Design review of a minibinder against Rad51

Target, Rad51 protein: MSRLEFEPGLACCRVPSARSPILHELVCSRLAETAGTAYWIDAGNVASTRALYDCASSPRVLDSLRIARSFTAYQHHSIVRRVVEEATPRTSVIVAPNVVGRYRDDDVPAWEREELLAASLETLAELGRALEVPVLITVASDSAEERVAEHADHRVECVRTREGVRLEGDGAETMGYWQGAYWQTTIPYWVDCCGVADRIDPVVAAADRGLFDAAPEPGGSSGGSPWTPGTEASG

Starting minibinder: MLTFDDVVDFLQTNAGFYTVDGDIIDAFLDTYGVDDEELKRKMKEALDDAEDDDELFRDFEEIFKEYQRRR

Backbone model:
């Protein structure tokens, strides 16, 4: 059974929305499989207790999660500096959802918001590399992603599908999804296969009806087989 | 007496890490020595239910208006 594991360093996770529960699912999965403390630096009340319990396989999974909530840019930056003092090489994961969110407040001059955000991101990236610990941040828009891209060691696009959470690696060189405890690749295509359904083998037609199966070039199989992810590009 | 400004100040300056069960509301009330179960319950419900910080602080403001009216 294979799992997609996060590499040490700062991973920028592109999510559908700031409150997407994808990070909650990733953290709960990580904590169920590893020892150590997880640190959650919250912004915008993403750390819903209800959402965390919904994602945890048991309440004990959350015993090693530590949450700090932020309501200002200065506070968020201070919490980032504090996690440097708390984290160790045995830390399981550090997460900061909605990482740009506190650095948009009009109460702080724009130049200072930019400097605080850059300092926080550089601190998190250096921490993750120095301790060899994954640090996951989320962004929910192109503009937010552009602001963090130069600081991130890895980029992952995260989407929820009916088959599970789909993770796409750097530069879209790897495409697949979690189904249960393992990583799979699916290329759903439904267009051209359906156009000649009367001549299609019933097995192939049944597979095509299940997903966005390979339509213009019906060469892919449905039902998915594991394969090794492609080459990662670093930024 | 405990006020809405006190909760805003605490939440905006606190840099503590807390467990899921031992949340920041407990820390706030313990810091101010307040033992009011209805206030605690309402604040924890607001924290669980709010979809963003603006809603949360509006909920807290209403909670503290009611709390101070009882006093």
């Amino acid at each position: 059974m294979s799992r997609l594991e996060f590499e040490p360093g700062l991973a920028c996770c592109r999510v559908p929305s700031a409150r997407s529960p994808i990070l909650h699912e990733l953290v709960c999965s990580r904590l169920a499989e590893t020892a150590g403390t997880a640190y959650w630096i919250d912004a915008g009340n993403v750390a819903s207790t209800r959402a965390l319990y919904d994602c945890a396989s048991s309440p004990r999974v959350l015993d090693s999660l530590r949450i700090a909530r932020s309501f200002t840019a200065y506070q968020h930056h201070s919490i980032v500096r504090r996690v440097v003092e708390e984290a160790t090489p045995r830390t399981s994961v550090i997460v900061a959802p909605n990482v740009v969110g506190r650095y948009r407040d009009d109460d702080v001059p724009a130049w200072e918001r930019e400097e605080l955000l850059a300092a926080s991101l550089e601190t998190l990236a250096e921490l993750g590399r120095a301790l060899e610990v994954p640090v996951l941040i989320t962004v929910a828009s192109d503009s937010a992603e552009e602001r963090v891209a130069e600081h991130a060691d890895h980029r992952v696009e995260c989407v929820r599908t009916r088959e599970g959470v789909r993770l796409e690696g750097d530069g879209a060189e790897t495409m697949g999804y979690w189904q249960g405890a393992y990583w799979q690749t699916t290329i759903p295509y439904w267009v051209d296969c359906c156009g000649v359904a009367d001549r299609i083998d019933p097995v192939v037609a049944a597979a095509d009806r299940g997903l966005f199966d390979a339509a213009p070039e019906p060469g892919g199989s449905s039902g998915g087989s594991p394969w090794t992810p492609g080459t990662e590009a670093s930024g | 007496m405990l006020t809405f400004d006190d909760v805003v100040d605490f939440l905006q300056t606190n840099a503590g890490f807390y467990t899921v069960d031992g949340d920041i509301i407990d820390a706030f009330l313990d810091t101010y020595g307040v033992d009011d179960e209805e206030l605690k319950r309402k604040m924890k419900e607001a924290l669980d239910d709010a979809e963003d910080d603006d809603e949360l602080f509006r909920d807290f403001e209403e909670i503290f208006k009611e709390y101070q009216r009882r006093r």

All structures and binding outcomes here were computed, and none was measured in an experiment.

The first mutant changed F to N at position 17 and was predicted to lose much of its affinity. The binder's F17 had sat in a loop, lying against Rad51 Y39, I41, R66, I67, A68, I79 and V83. With asparagine, no reliable binding mode emerged. A small polar amide was probably a poor substitute for a ring on this largely hydrophobic patch. The edit was dropped.

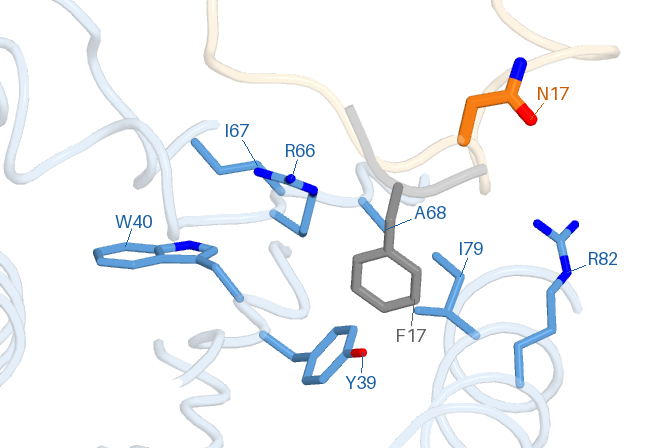
F to N at position 17, with the old side chain gray, the new one orange, and target residues including Y39, I67 and I79 blue. Throughout, dashed lines are the polar contacts of just the one model drawn; the description keeps to bonds found in a majority of the models.

Changing A to T at position 15 made predicted binding stronger. In the same loop, alanine had offered a backbone hydrogen bond to Rad51 R82. Threonine also bonded to R82 and added packing against Rad51 I79, a dual role that plausibly suited a side chain with both a hydroxyl and a methyl group. The binder's D48 also gained a hydrogen bond to the target's T49 backbone. This mutant became the parent sequence.

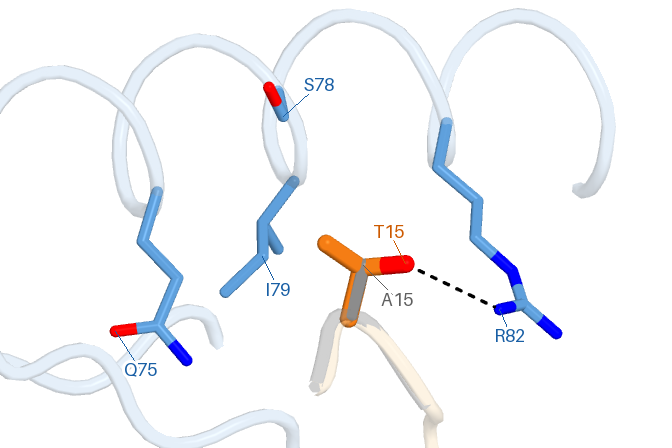
A to T at position 15, beside target Q75, S78, I79 and R82.

D to W at position 53, in the fourth helix, amounted to a downgrade in modelled binding. Aspartate had touched Rad51 F71 and formed a salt bridge with R102. Tryptophan kept F71 and reached the target's G44 and N45, but the extra packing apparently did not repay the lost charge pair. D53 stayed.

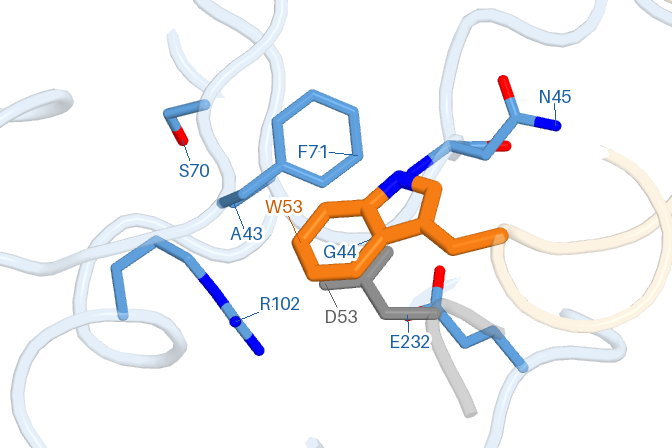
D to W at position 53, near target G44, N45, F71 and R102.

After L to Y at position 11 and Q to L at position 12, the binder showed lower predicted affinity than the parent sequence. In the first helix, Y11 kept leucine's contact with Rad51 F71 and its backbone hydrogen bond to Q75, while position 12 left the target's T72 for F71 and Q75. Elsewhere, binder L56 lost F71 and binder D48 lost its bond to the target's T49 backbone. Crowding around F71 was a possible cause, but this mutant could not separate the edits. Neither was kept.

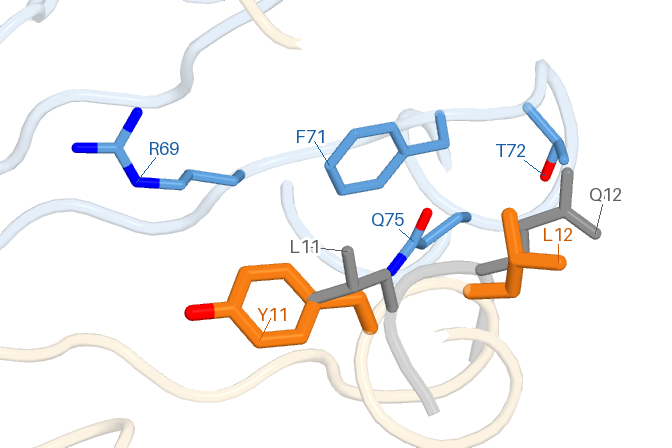
L to Y at position 11 and Q to L at position 12, near target F71, T72 and Q75.

With Y to L at position 18 and D to W at position 49, computed affinity held about steady. Loop residue 18 bonded to Rad51 I67 backbone to backbone, which leucine could do as well as tyrosine. In the third helix, W49 replaced a salt bridge to Rad51 R50 with packing against that same arginine. The pair offered no clear advantage, and the parent sequence stood.

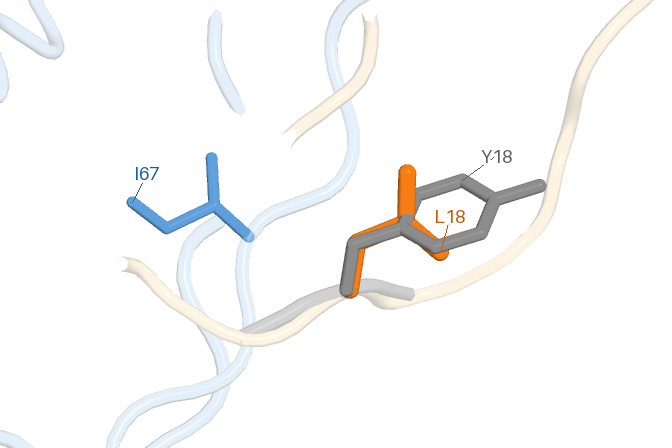
Y to L at position 18, beside target I67.

The mutant with F to W at position 17 was expected to keep roughly the affinity of the parent sequence. Tryptophan covered much the same Rad51 patch, exchanging a contact with R82 for one with E86, while binder E51 lost its backbone hydrogen bond to target R19. The site seemed to have room for a larger aromatic ring without rewarding it, and F17 was retained.

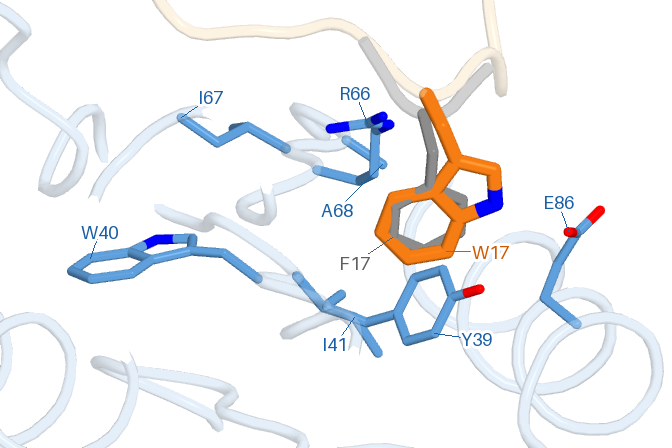
F to W at position 17, among target Y39, I41, R66, I67 and E86.

Changing L to A at position 11 made predicted binding far weaker. Leucine had rested against Rad51 F71 while its backbone bonded to Q75, and with alanine the complex could not be modelled with confidence. Since alanine has the same backbone groups, the likely loss was nonpolar bulk, against F71 or within the binder itself. The edit was discarded.

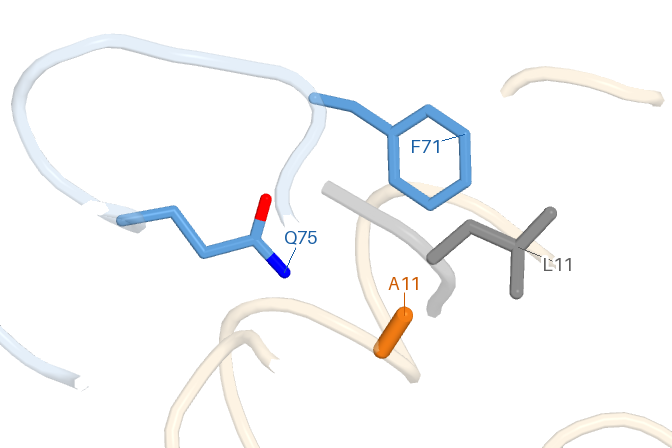
L to A at position 11, laid onto the earlier design's pose beside target F71 and Q75.

L to Y at position 11, this time alone, counted as a predicted downgrade. The contacts with Rad51 F71 and Q75 survived, and binder D23 gained a salt bridge to target R69, but binder D21 and E51 lost their hydrogen bonds to target Y53 and R19. Tyrosine was thus unfavorable even without an edit at position 12, perhaps because its rigid ring disturbed the fit farther along the interface. It was not adopted.

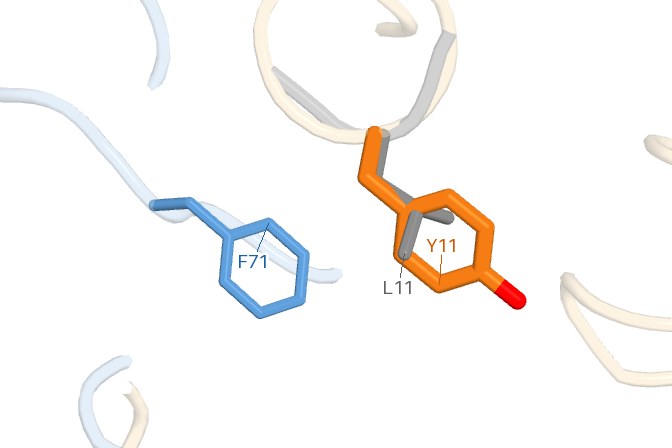
L to Y at position 11, beside target F71.

After L to M at position 11 and F to Y at position 17, the binder showed a large loss in predicted affinity. No dependable pose remained in which to follow the old contacts with Rad51 F71 or the patch around I41 and I79. Burying tyrosine's hydroxyl on that patch could have been costly, although either edit might have been responsible. Both were set aside.

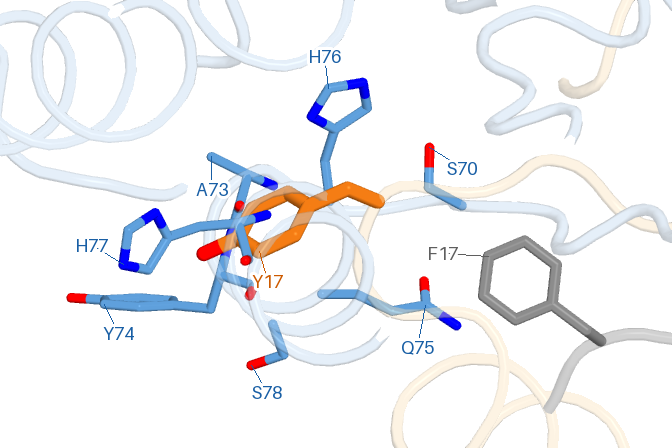
F to Y at position 17, laid onto the earlier design's pose, with target residues including S70, Y74, Q75 and S78.

With Y to V at position 18 and L to F at position 56, modelled affinity fell. V18 preserved the backbone bond to Rad51 I67, and F56, in the fourth helix, still touched Rad51 F71. Binder T15 picked up target S78, while binder D48 lost its bond to the target's T49 backbone. These small shifts did not clearly explain the decline or assign it to one edit. The parent sequence was unchanged.

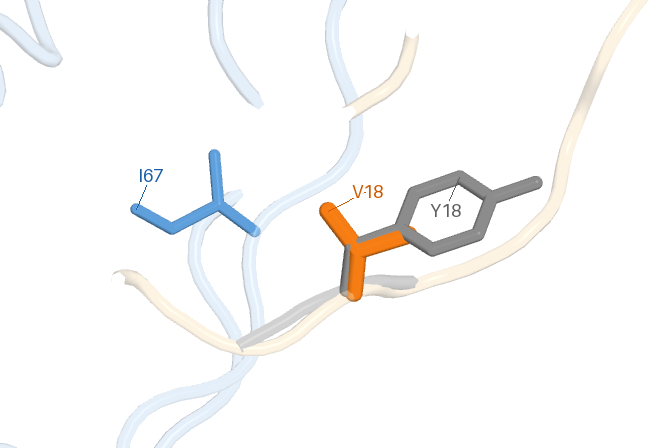
Y to V at position 18, beside target I67.

The mutant with L to S at position 47 was predicted to lose a great deal of affinity. From the third helix, leucine had packed against Rad51 R69 and made a backbone hydrogen bond to N45. Serine held no lasting contact, the binder shifted, and its F17 and E51 lost target I41 and R19, respectively. Leucine's bulk probably helped seat the whole binder, and it was kept.

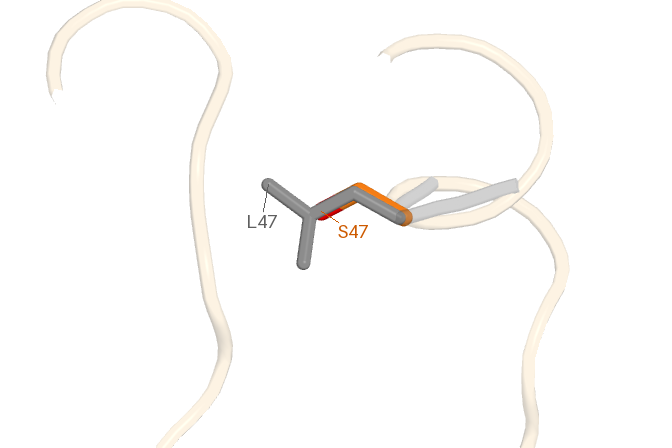
L to S at position 47, with the old binder laid onto the new pose and no target residue near enough to draw.

Changing L to M at position 11 and Q to K at position 12 made computed binding stronger. M11 maintained the contacts with Rad51 F71 and Q75, and K12 lay against T72 as glutamine had, so the contacts did not explain the gain. Flexible methionine may have fitted F71 better, but neither edit could be credited alone. Its acceptance here did suggest that Y17 had been the greater problem in their earlier pairing. This mutant became the parent sequence.

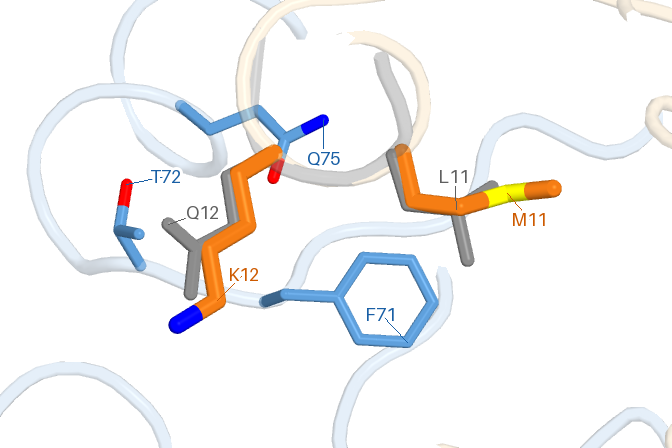
L to M at position 11 and Q to K at position 12, beside target F71, T72 and Q75.

D to P at position 48 was a severe downgrade in predicted binding. Aspartate had packed against and hydrogen bonded to Rad51 T49, with a backbone bond to S48. Proline made no stable contact, and as the pose moved, binder K12 lost target T72 and binder L47 lost N45 and R69. Lacking both a carboxylate and a backbone NH, proline probably removed polar anchoring and distorted the third helix. The edit was rejected.

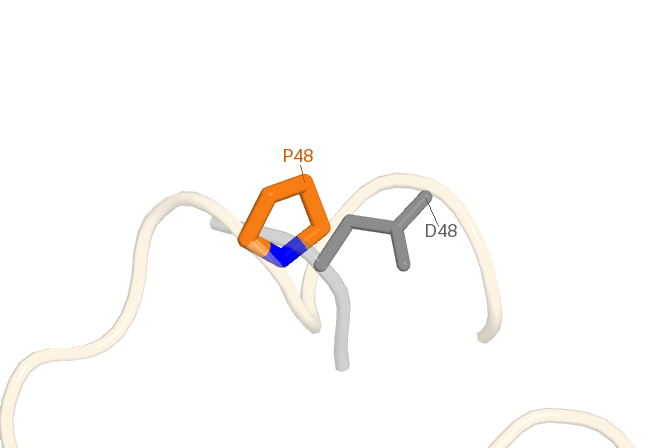
D to P at position 48, with the old binder laid onto the new pose and no target residue within drawing range.

After V to P at position 20 and D to E at position 21, predicted affinity was about level with the parent sequence. In this loop, proline kept valine's contact with Rad51 L62 but traded T49 and Y53 for L65 and I67. E21 only grazed target Y53, to which aspartate had hydrogen bonded. Binder D23 gained a hydrogen bond to target T49 and a salt bridge to R69, possibly offsetting the losses. Neither edit was carried forward.

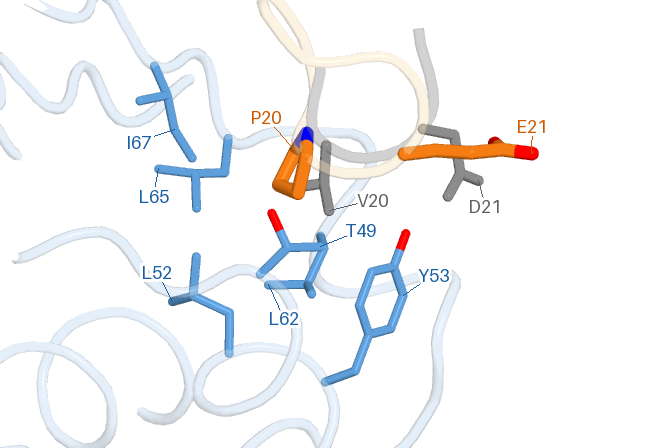
V to P at position 20 and D to E at position 21, near target T49, Y53, L62, L65 and I67.

With F to V at position 17 and D to F at position 21, computed affinity dropped. Valine reached only Rad51 Y39 and R66, leaving I41, I67, A68, I79 and V83 untouched. F21 gave up the hydrogen bond to target Y53 and packed on L62 instead. The underfilled patch was a plausible cause, though the edits were not tested separately, and neither was retained.

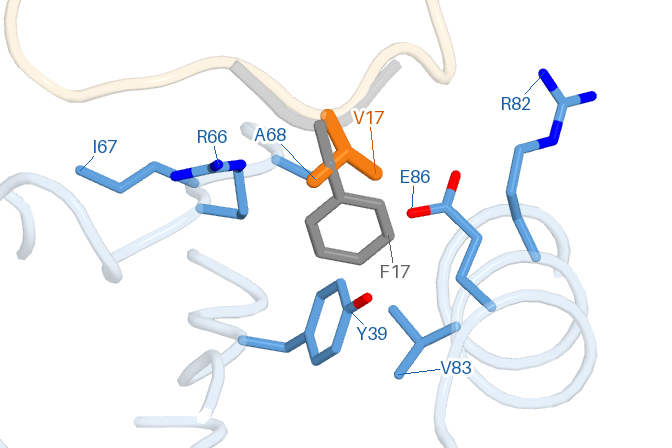
F to V at position 17, near target Y39, R66, I67 and V83.

The best design combined A to T at position 15, L to M at position 11 and Q to K at position 12. It had a confidently modelled interface and was predicted to bind far better than the starting minibinder.

Final sequence: MLTFDDVVDFMKTNTGFYTVDGDIIDAFLDTYGVDDEELKRKMKEALDDAEDDDELFRDFEEIFKEYQRRR

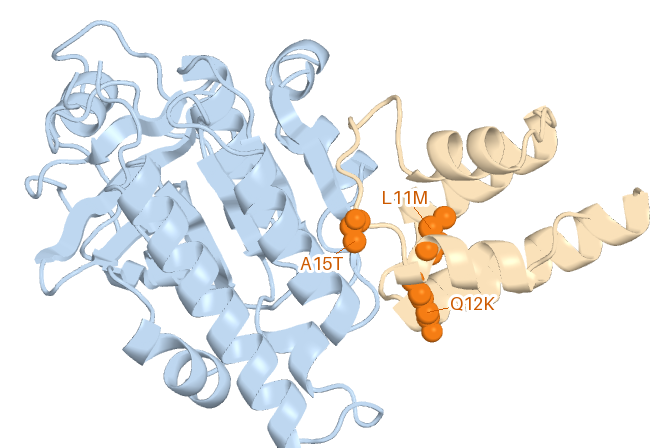
The final complex, with Rad51 pale blue, the binder pale orange and the side chains that differ from the start as orange spheres.

Overall, the predictions favored a large aromatic side chain without a hydroxyl, F or W, at binder position 17, covering the Rad51 patch around Y39, I41, I79 and V83. Against target F71 they favored a sizeable, nonaromatic hydrophobe at position 11, best as methionine paired with K12, and disfavored alanine and tyrosine. Threonine at position 15 suited the junction of target I79 and R82. On the binder's later helices, the models preferred L47 against target R69, D48 at target S48 and T49, and D53 paired with target R102.

Binder positions 18, 20, 21 and 49 appeared more forgiving, on the limited evidence of paired edits. The changes to avoid, according to the predictions, were small or polar replacements at positions 11, 17 and 47, proline at position 48, and trading the charge at position 53 for bulk.